The target is a cupin type-2 domain-containing protein from Acidimicrobiia.

Target sequence: MEARSHHPDRTYPHLAAGPDLTLIDVGPDFWATIDDRPELHTGRLVTSFEMNADWDVWEMHPKGDELILVTEGKVRFRLDDDATVAELVVEAPEYVIVPTGVWHTADAMGPARLVIITWGDGTTHRPR

Starting minibinder sequence: VNLEEFFRESEEREYRRDPGYLYRMYRYMMDELKRNGGSEEEKEELREEFRRFMERYEEEMRRQ

Predicted complex (target, then binder):
């Protein structure tokens, strides 16, 4: 296989057990069918996207810690562990770790870009 | 919330062009549908509507 570069918006690495990575093409059906891909019920998915506005939901990952790297701009994250709500401003090239079970959301502070590494099995959402 | 209505109202905001945003909204709507006892037919319709949004989104990005 010939080495080449990959765009993180078009191809997501999946980090499973063992030394190899799997690259997943992000076509129009990827997100609609992600729950039907049993290989994604374990391991971590590396995703990438622009962020130009506040998230409309809280998100929680019950089975693993999440890494959110801000690669451009800055973002205010809100982490709610049922005892307190922490607010963190994260500016490129910094990252934050969202612990397992912690609800989190994000506020835009201008245009930003994120790379997120998520153990996605069981992820749930609620309104903000 | 109807995805077509939500997408239309969000087109004047820049985040409507972010697949991750669309996915989070779709997952929230699917979770809500399941919580409210939605049928398999209703779930499939939501999935198809989201797929059509993603196809339209990608087509618009190619034209711009």
């Amino acid at each position: 296989m010939e080495a080449r570069s990959h765009h993180p918006d078009r191809t997501y690495p999946h980090l499973a057990a063992g030394p190899d990575l799997t690259l997943i093409d992000v076509g129009p059906d990827f997100w609609a069918t992600i729950d039907d891909r049993p290989e994604l019920h374990t391991g971590r998915l590396v995703t990438s996207f622009e962020m130009n506005a506040d998230w409309d939901v809280w998100e929680m990952h019950p089975k693993g810690d999440e890494l959110i790297l801000v690669t451009e701009g800055k973002v205010r994250f809100r982490l709610d562990d049922d005892a307190t709500v922490a607010e963190l401003v994260v500016e490129a090239p910094e990252y934050v770790i969202v612990p397992t079970g912690v609800w989190h959301t994000a506020d835009a502070m201008g245009p930003a870009r994120l790379v997120i590494i998520t153990w996605g099995d069981g992820t749930t959402h609620r309104p903000r | 919330v109807n995805l077509e209505e939500f997408f239309r109202e969000s087109e004047e905001r820049e985040y409507r062009r972010d697949p991750g945003y669309l996915y989070r909204m779709y997952r929230y709507m699917m979770d809500e549908l399941k919580r409210n006892g939605g049928s398999e037919e209703e779930k499939e319709e939501l999935r198809e509507e989201f797929r059509r949004f993603m196809e339209r989104y990608e087509e618009e990005m190619r034209r711009q």

Every structure and outcome here comes from calculation, and no affinity has been measured.

## Variant 1: positions 23 and 51

What happens with Y23->E in binder helix 2 and R51->N in helix 3? The pair is predicted to be deleterious. Neither this variant nor the starting design docks reliably, so contacts cannot explain why. The start remains the baseline, the design to beat.

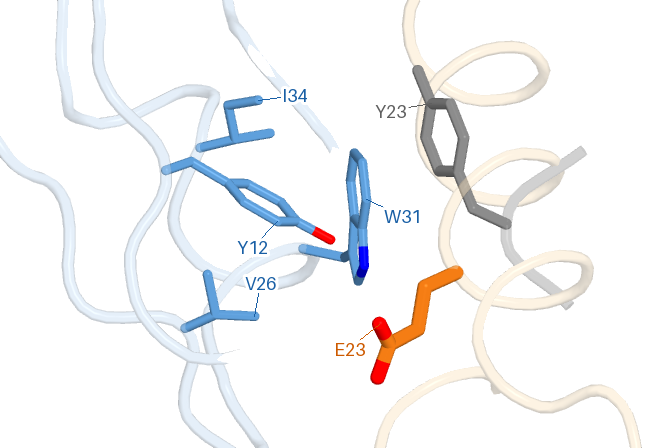
Binder Y23->E near target Y12, V26, W31 and I34, with the old side chain gray, the new one orange and target residues blue. These views use one predicted model apiece and draw its polar contacts as dashes; the text goes by what most predictions agree on, which may be fewer bonds.

## Variant 2: position 58

Does E58->M in helix 3 help? It is predicted to be neutral. Replacing the acid with a hydrophobic side chain leaves the binding mode uncertain, and the baseline stands.

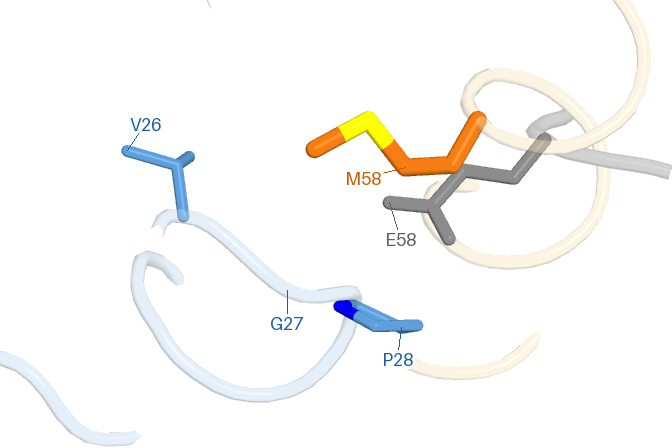
Binder E58->M near target V26, G27 and P28.

## Variant 3: position 14

What about E14->Q, in a binder loop? The calculation is indifferent. Removing this charge yields no dependable placement either, and it is not kept.

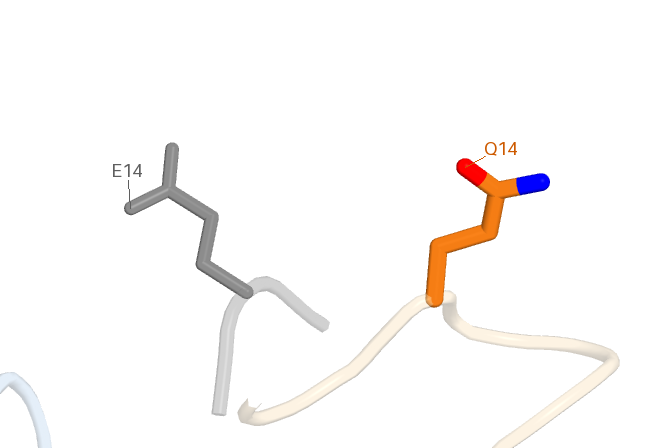
Binder E14->Q, with the old binder laid onto the new pose and no target residue close enough to draw.

## Variant 4: positions 23 and 58

How does Y23->K fare together with E58->M? The combination is favored and becomes the baseline. A credible complex now appears: binder K23 rests against target W31 and F49, and binder M58 against target V26, G27 and P28. Both side chains have flexible hydrocarbon stretches that can follow a nonpolar surface. E58->M alone was neutral, so K23 seems needed, though it may rely on M58.

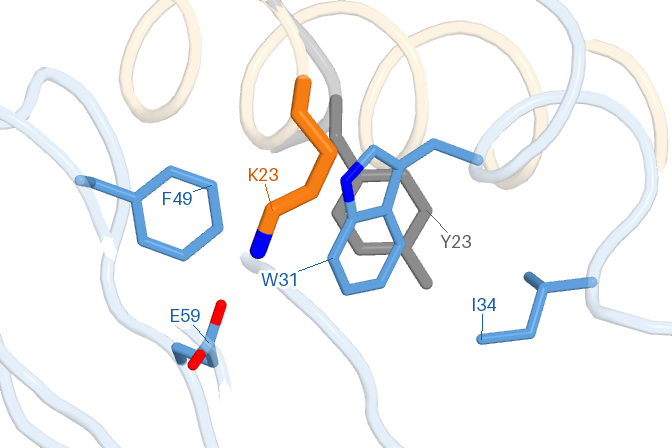
Binder Y23->K near target W31, I34, F49 and E59.

## Variant 5: position 27

What does R27->N in helix 2 do? It is predicted to be neutral and is not adopted. The binder's arginine forms a salt bridge with target D35 and lies against H125, while asparagine keeps only the H125 contact. That bridge apparently contributes little.

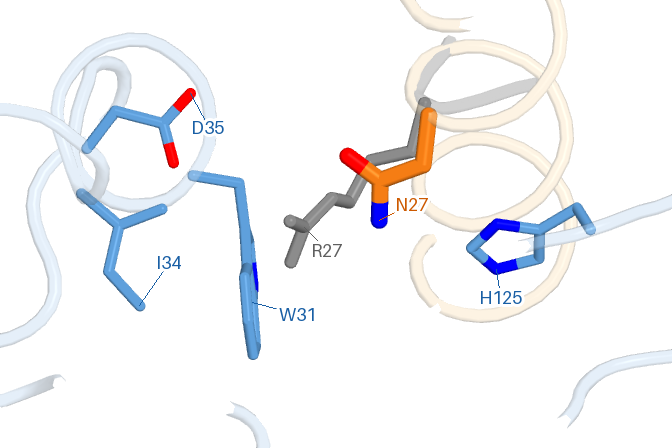
Binder R27->N near target W31, I34, D35 and H125.

## Variant 6: position 27

And R27->M? This substitution is predicted to be beneficial and joins the baseline. Methionine also gives up the bridge to target D35, but it touches target W31 as well as H125. Since asparagine brought no gain, nonpolar packing on the tryptophan is the likely advantage.

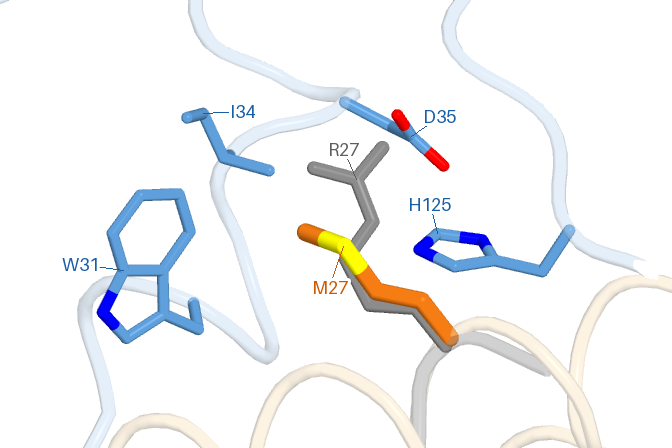
Binder R27->M near target W31, I34, D35 and H125.

## Variant 7: position 31

Does the extra methylene of D31->E in helix 2 matter? The calculation favors it, and it is carried forward. The binder's aspartate only grazes target T123, T124 and H125. Glutamate packs against T124 and H125 and hydrogen-bonds to both, including the H125 backbone. The charge is unchanged, so reach probably makes the difference.

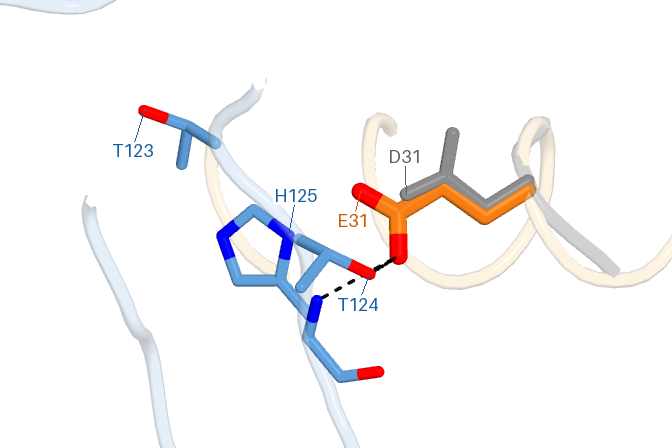
Binder D31->E near target T123, T124 and H125.

## Variant 8: position 31

What follows from E31->V? It is strongly disfavored, and the binder keeps E31. Valine is short, has no side-chain hydrogen-bond acceptor and merely brushes target T124. The loss suggests that glutamate's hydrogen bonds anchor this part of the interface.

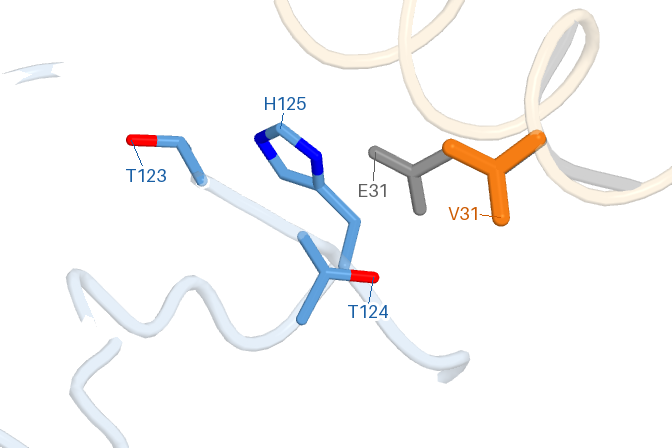
Binder E31->V near target T123, T124 and H125.

## Variant 9: positions 20 and 50

How do G20->L in helix 2 and F50->V in helix 3 perform? Together they are predicted to be highly deleterious and are dropped. Binder G20 scarcely meets target F49, whereas leucine presses on F49, M51 and W55. Meanwhile, shrinking binder F50 removes its contact with target W31, and binder M27 loses W31 too.

New salt bridges, from binder R13 to target D56 and binder R24 to target E59, do not compensate. The leucine may push the binder out of position, or the phenylalanine may be essential; this variant cannot separate the two.

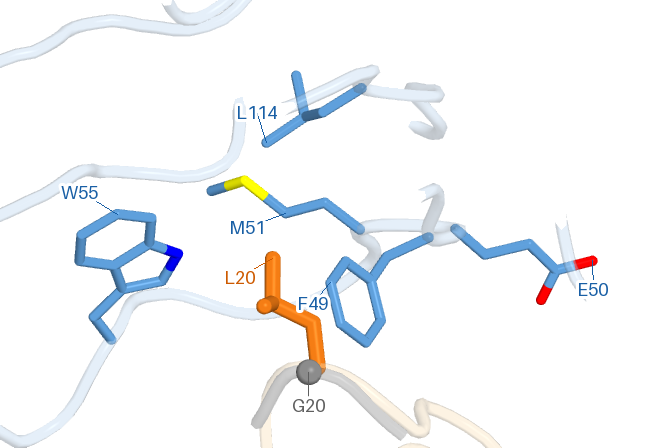
Binder G20->L near target F49, E50, M51, W55 and L114.

## Variant 10: positions 17, 31 and 47

What comes of R17->M in the loop, E31->W in helix 2 and R47->A in helix 3? The calculation strongly disfavors the set, so the baseline holds. In that baseline, binder R17 skims target D56, binder R47 touches target A32, and binder E31 hydrogen-bonds to target T124 and H125. The variant no longer docks convincingly. Given the valine result, losing E31 is a plausible cause, but it is not isolated.

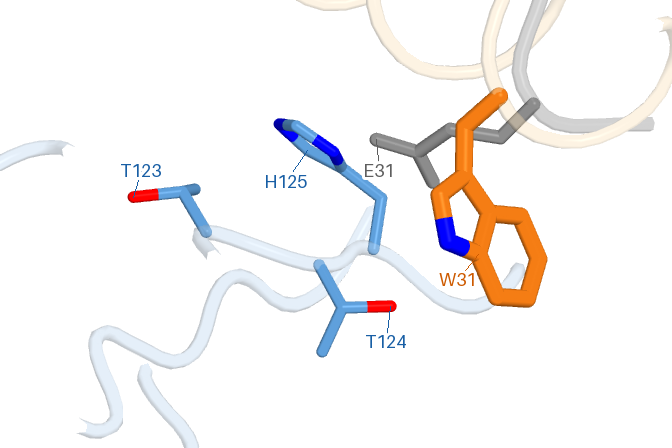
Binder E31->W near target T123, T124 and H125.

## Variant 11: positions 23, 27 and 31

How does helix 2 respond to K23->Q, M27->F and E31->D? The trio is predicted to be deleterious and is set aside. Binder Q23 keeps target W31 but loses F49, while binder F27 adds target I34 to W31 and H125. Binder D31 again falls short of hydrogen bonding, and binder R47 leaves target A32. Undoing the gain of variant 7 probably contributes, though the other substitutions may too.

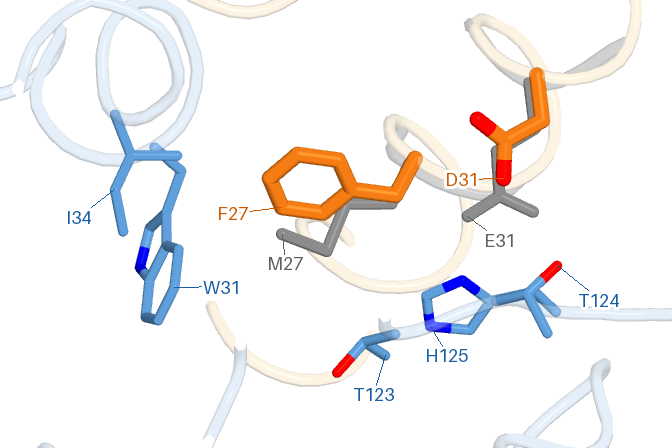
Binder E31->D and M27->F near target W31, I34, T123, T124 and H125.

## Variant 12: position 19

Is there an effect from P19->E, early in helix 2? It is predicted to be neutral and is not retained here. Like proline, glutamate sits against target F49, and it adds a salt bridge to target R10. Binder M58 trades target V26 for R10, and binder R47 hydrogen-bonds to the backbone of target A32. The new polar contacts may only repay the cost of displacing water.

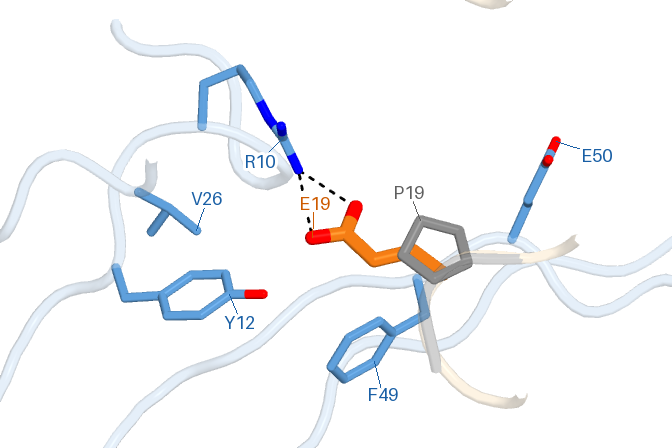
Binder P19->E near target R10, Y12, V26, F49 and E50.

## Variant 13: positions 19, 51 and 54

What if P19->I accompanies R51->L and M54->F in helix 3? The combination is disfavored, leaving the baseline unchanged. Binder I19 preserves the contact with target F49, and binder position 51 shifts from target P28 and D29 to D29 and A32. Binder M54 touches only target P28, whereas phenylalanine also covers V26, G27 and W31. Packing looks broader, so the contacts offer no clear reason for the decline.

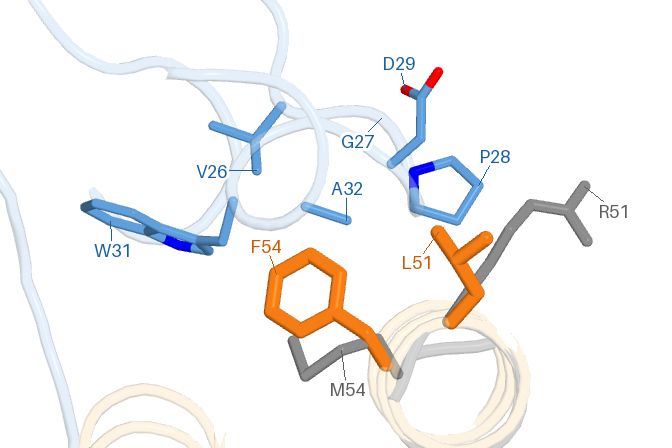
Binder R51->L and M54->F near target V26, G27, P28, D29, W31 and A32.

## Variant 14: positions 19, 25 and 51

How does P19->E do alongside M25->Q in helix 2 and R51->I? The set is predicted to be beneficial, and all three enter the baseline. Binder E19 again pairs with target R10, while binder Q25, like the methionine before it, hardly reaches target D56 and V57. Binder I51 meets target D29 and A32 in place of P28 and D29. Binder F50 gains target A32, and binder M58 exchanges target V26 for R10.

Closer nonpolar packing around target A32 could help, but leucine at 51 had the same partners in a disfavored variant. P19->E alone was neutral, and no single substitution can take the credit.

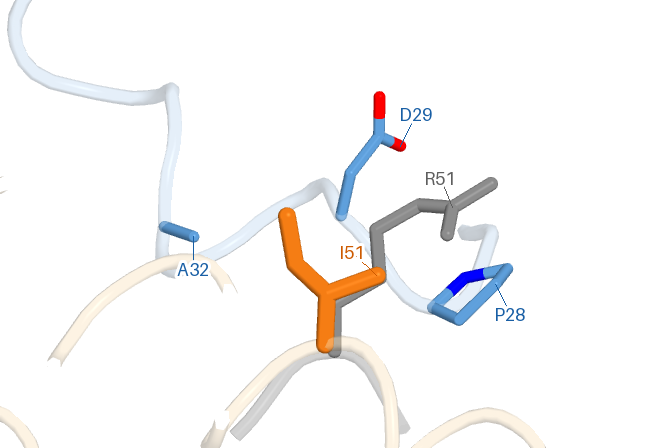
Binder R51->I near target P28, D29 and A32.

## Variant 15: position 58

What is the effect of M58->V? The calculation disfavors it, so methionine stays. Binder M58 reaches target R10, G27 and P28, but valine makes no lasting contact. The salt bridge from binder E19 to target R10 also disappears. Hydrophobicity alone seems insufficient here without length.

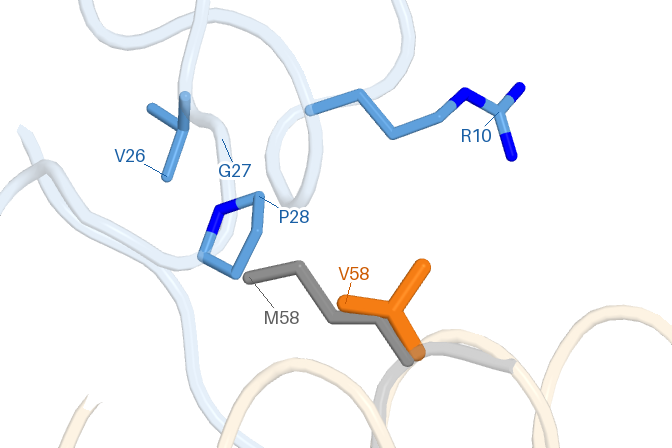
Binder M58->V near target R10, V26, G27 and P28.

## Variant 16: positions 35 and 36

Do R35->K and N36->Q in helix 2 change anything? They are predicted to be neutral and are not kept. Both are conservative, and neither binder position engages the target consistently before or after.

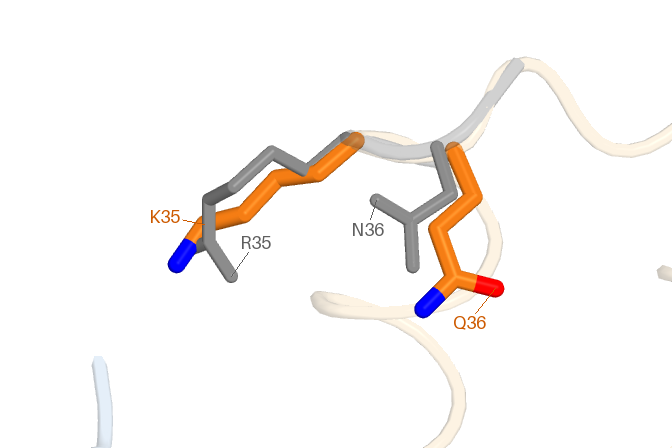
Binder R35->K and N36->Q, with no target residue close enough to draw.

## Variant 17: positions 3, 23 and 27

What results from L3->F in helix 1 with K23->R and M27->F? These are predicted to be deleterious together, and the baseline remains. Binder position 3 stays out of contact, and binder F27 touches target W31 and H125 just as methionine does. Binder R23 retains target W31 but loses F49.

Elsewhere, binder E19 leaves target F49, binder M58 leaves target R10, and binder K34 loses its salt bridge to target D35. Bulkier side chains may displace helix 2, although none is tested alone.

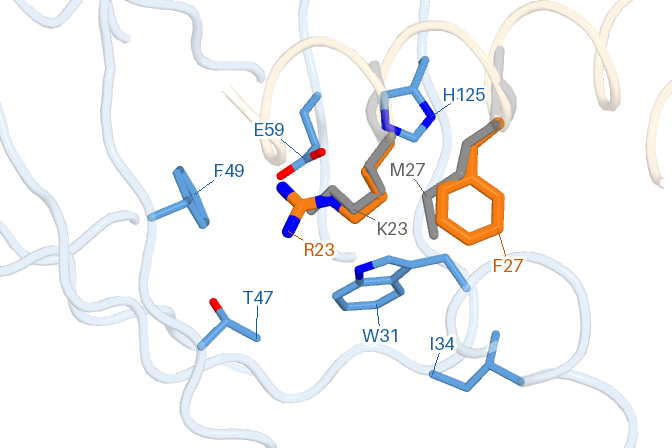
Binder K23->R and M27->F near target W31, I34, T47, F49, E59 and H125.

## What this target wants

Variant 14 is the best design overall. It carries P19->E, Y23->K, M25->Q, R27->M, D31->E, R51->I and E58->M, has a confidently modelled interface, and is favored far above the start.

Final minibinder sequence: VNLEEFFRESEEREYRRDEGYLKRQYMYMMEELKRNGGSEEEKEELREEFIRFMERYMEEMRRQ

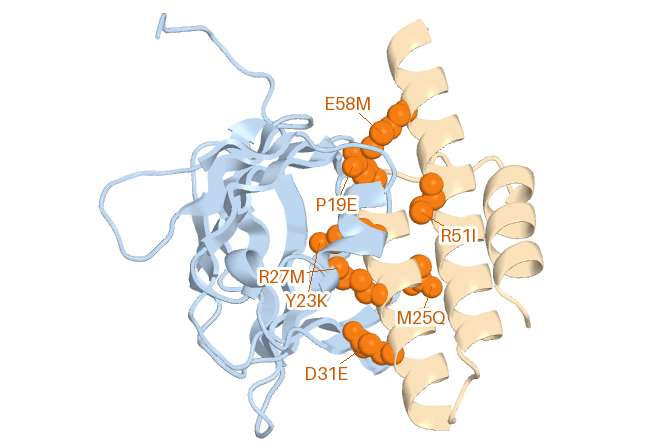
The final complex, with the target pale blue, the binder pale orange and side chains that differ from the start as orange spheres.

The predictions favor an interface carried by binder helices 2 and 3. The clearest single-substitution evidence supports glutamate at 31, long enough to hydrogen-bond with target T124 and H125; methionine at 27, against target W31 and H125; and a long nonpolar side chain at 58, reaching target R10, G27 and P28.

Combined substitutions give less direct support to binder K23 across target W31 and F49, binder F50 and I51 around target A32, and a small residue at binder position 20. Binder D18, Y21, R24 and Y28 extend the modelled interface, but their preferences are untested.

The calculations argue against short side chains at 31 or 58, and suggest caution with added bulk at 20, 27 or 54. Extra contacts do not guarantee a predicted gain: removing a salt bridge at 27 and adding one at 19 are each neutral.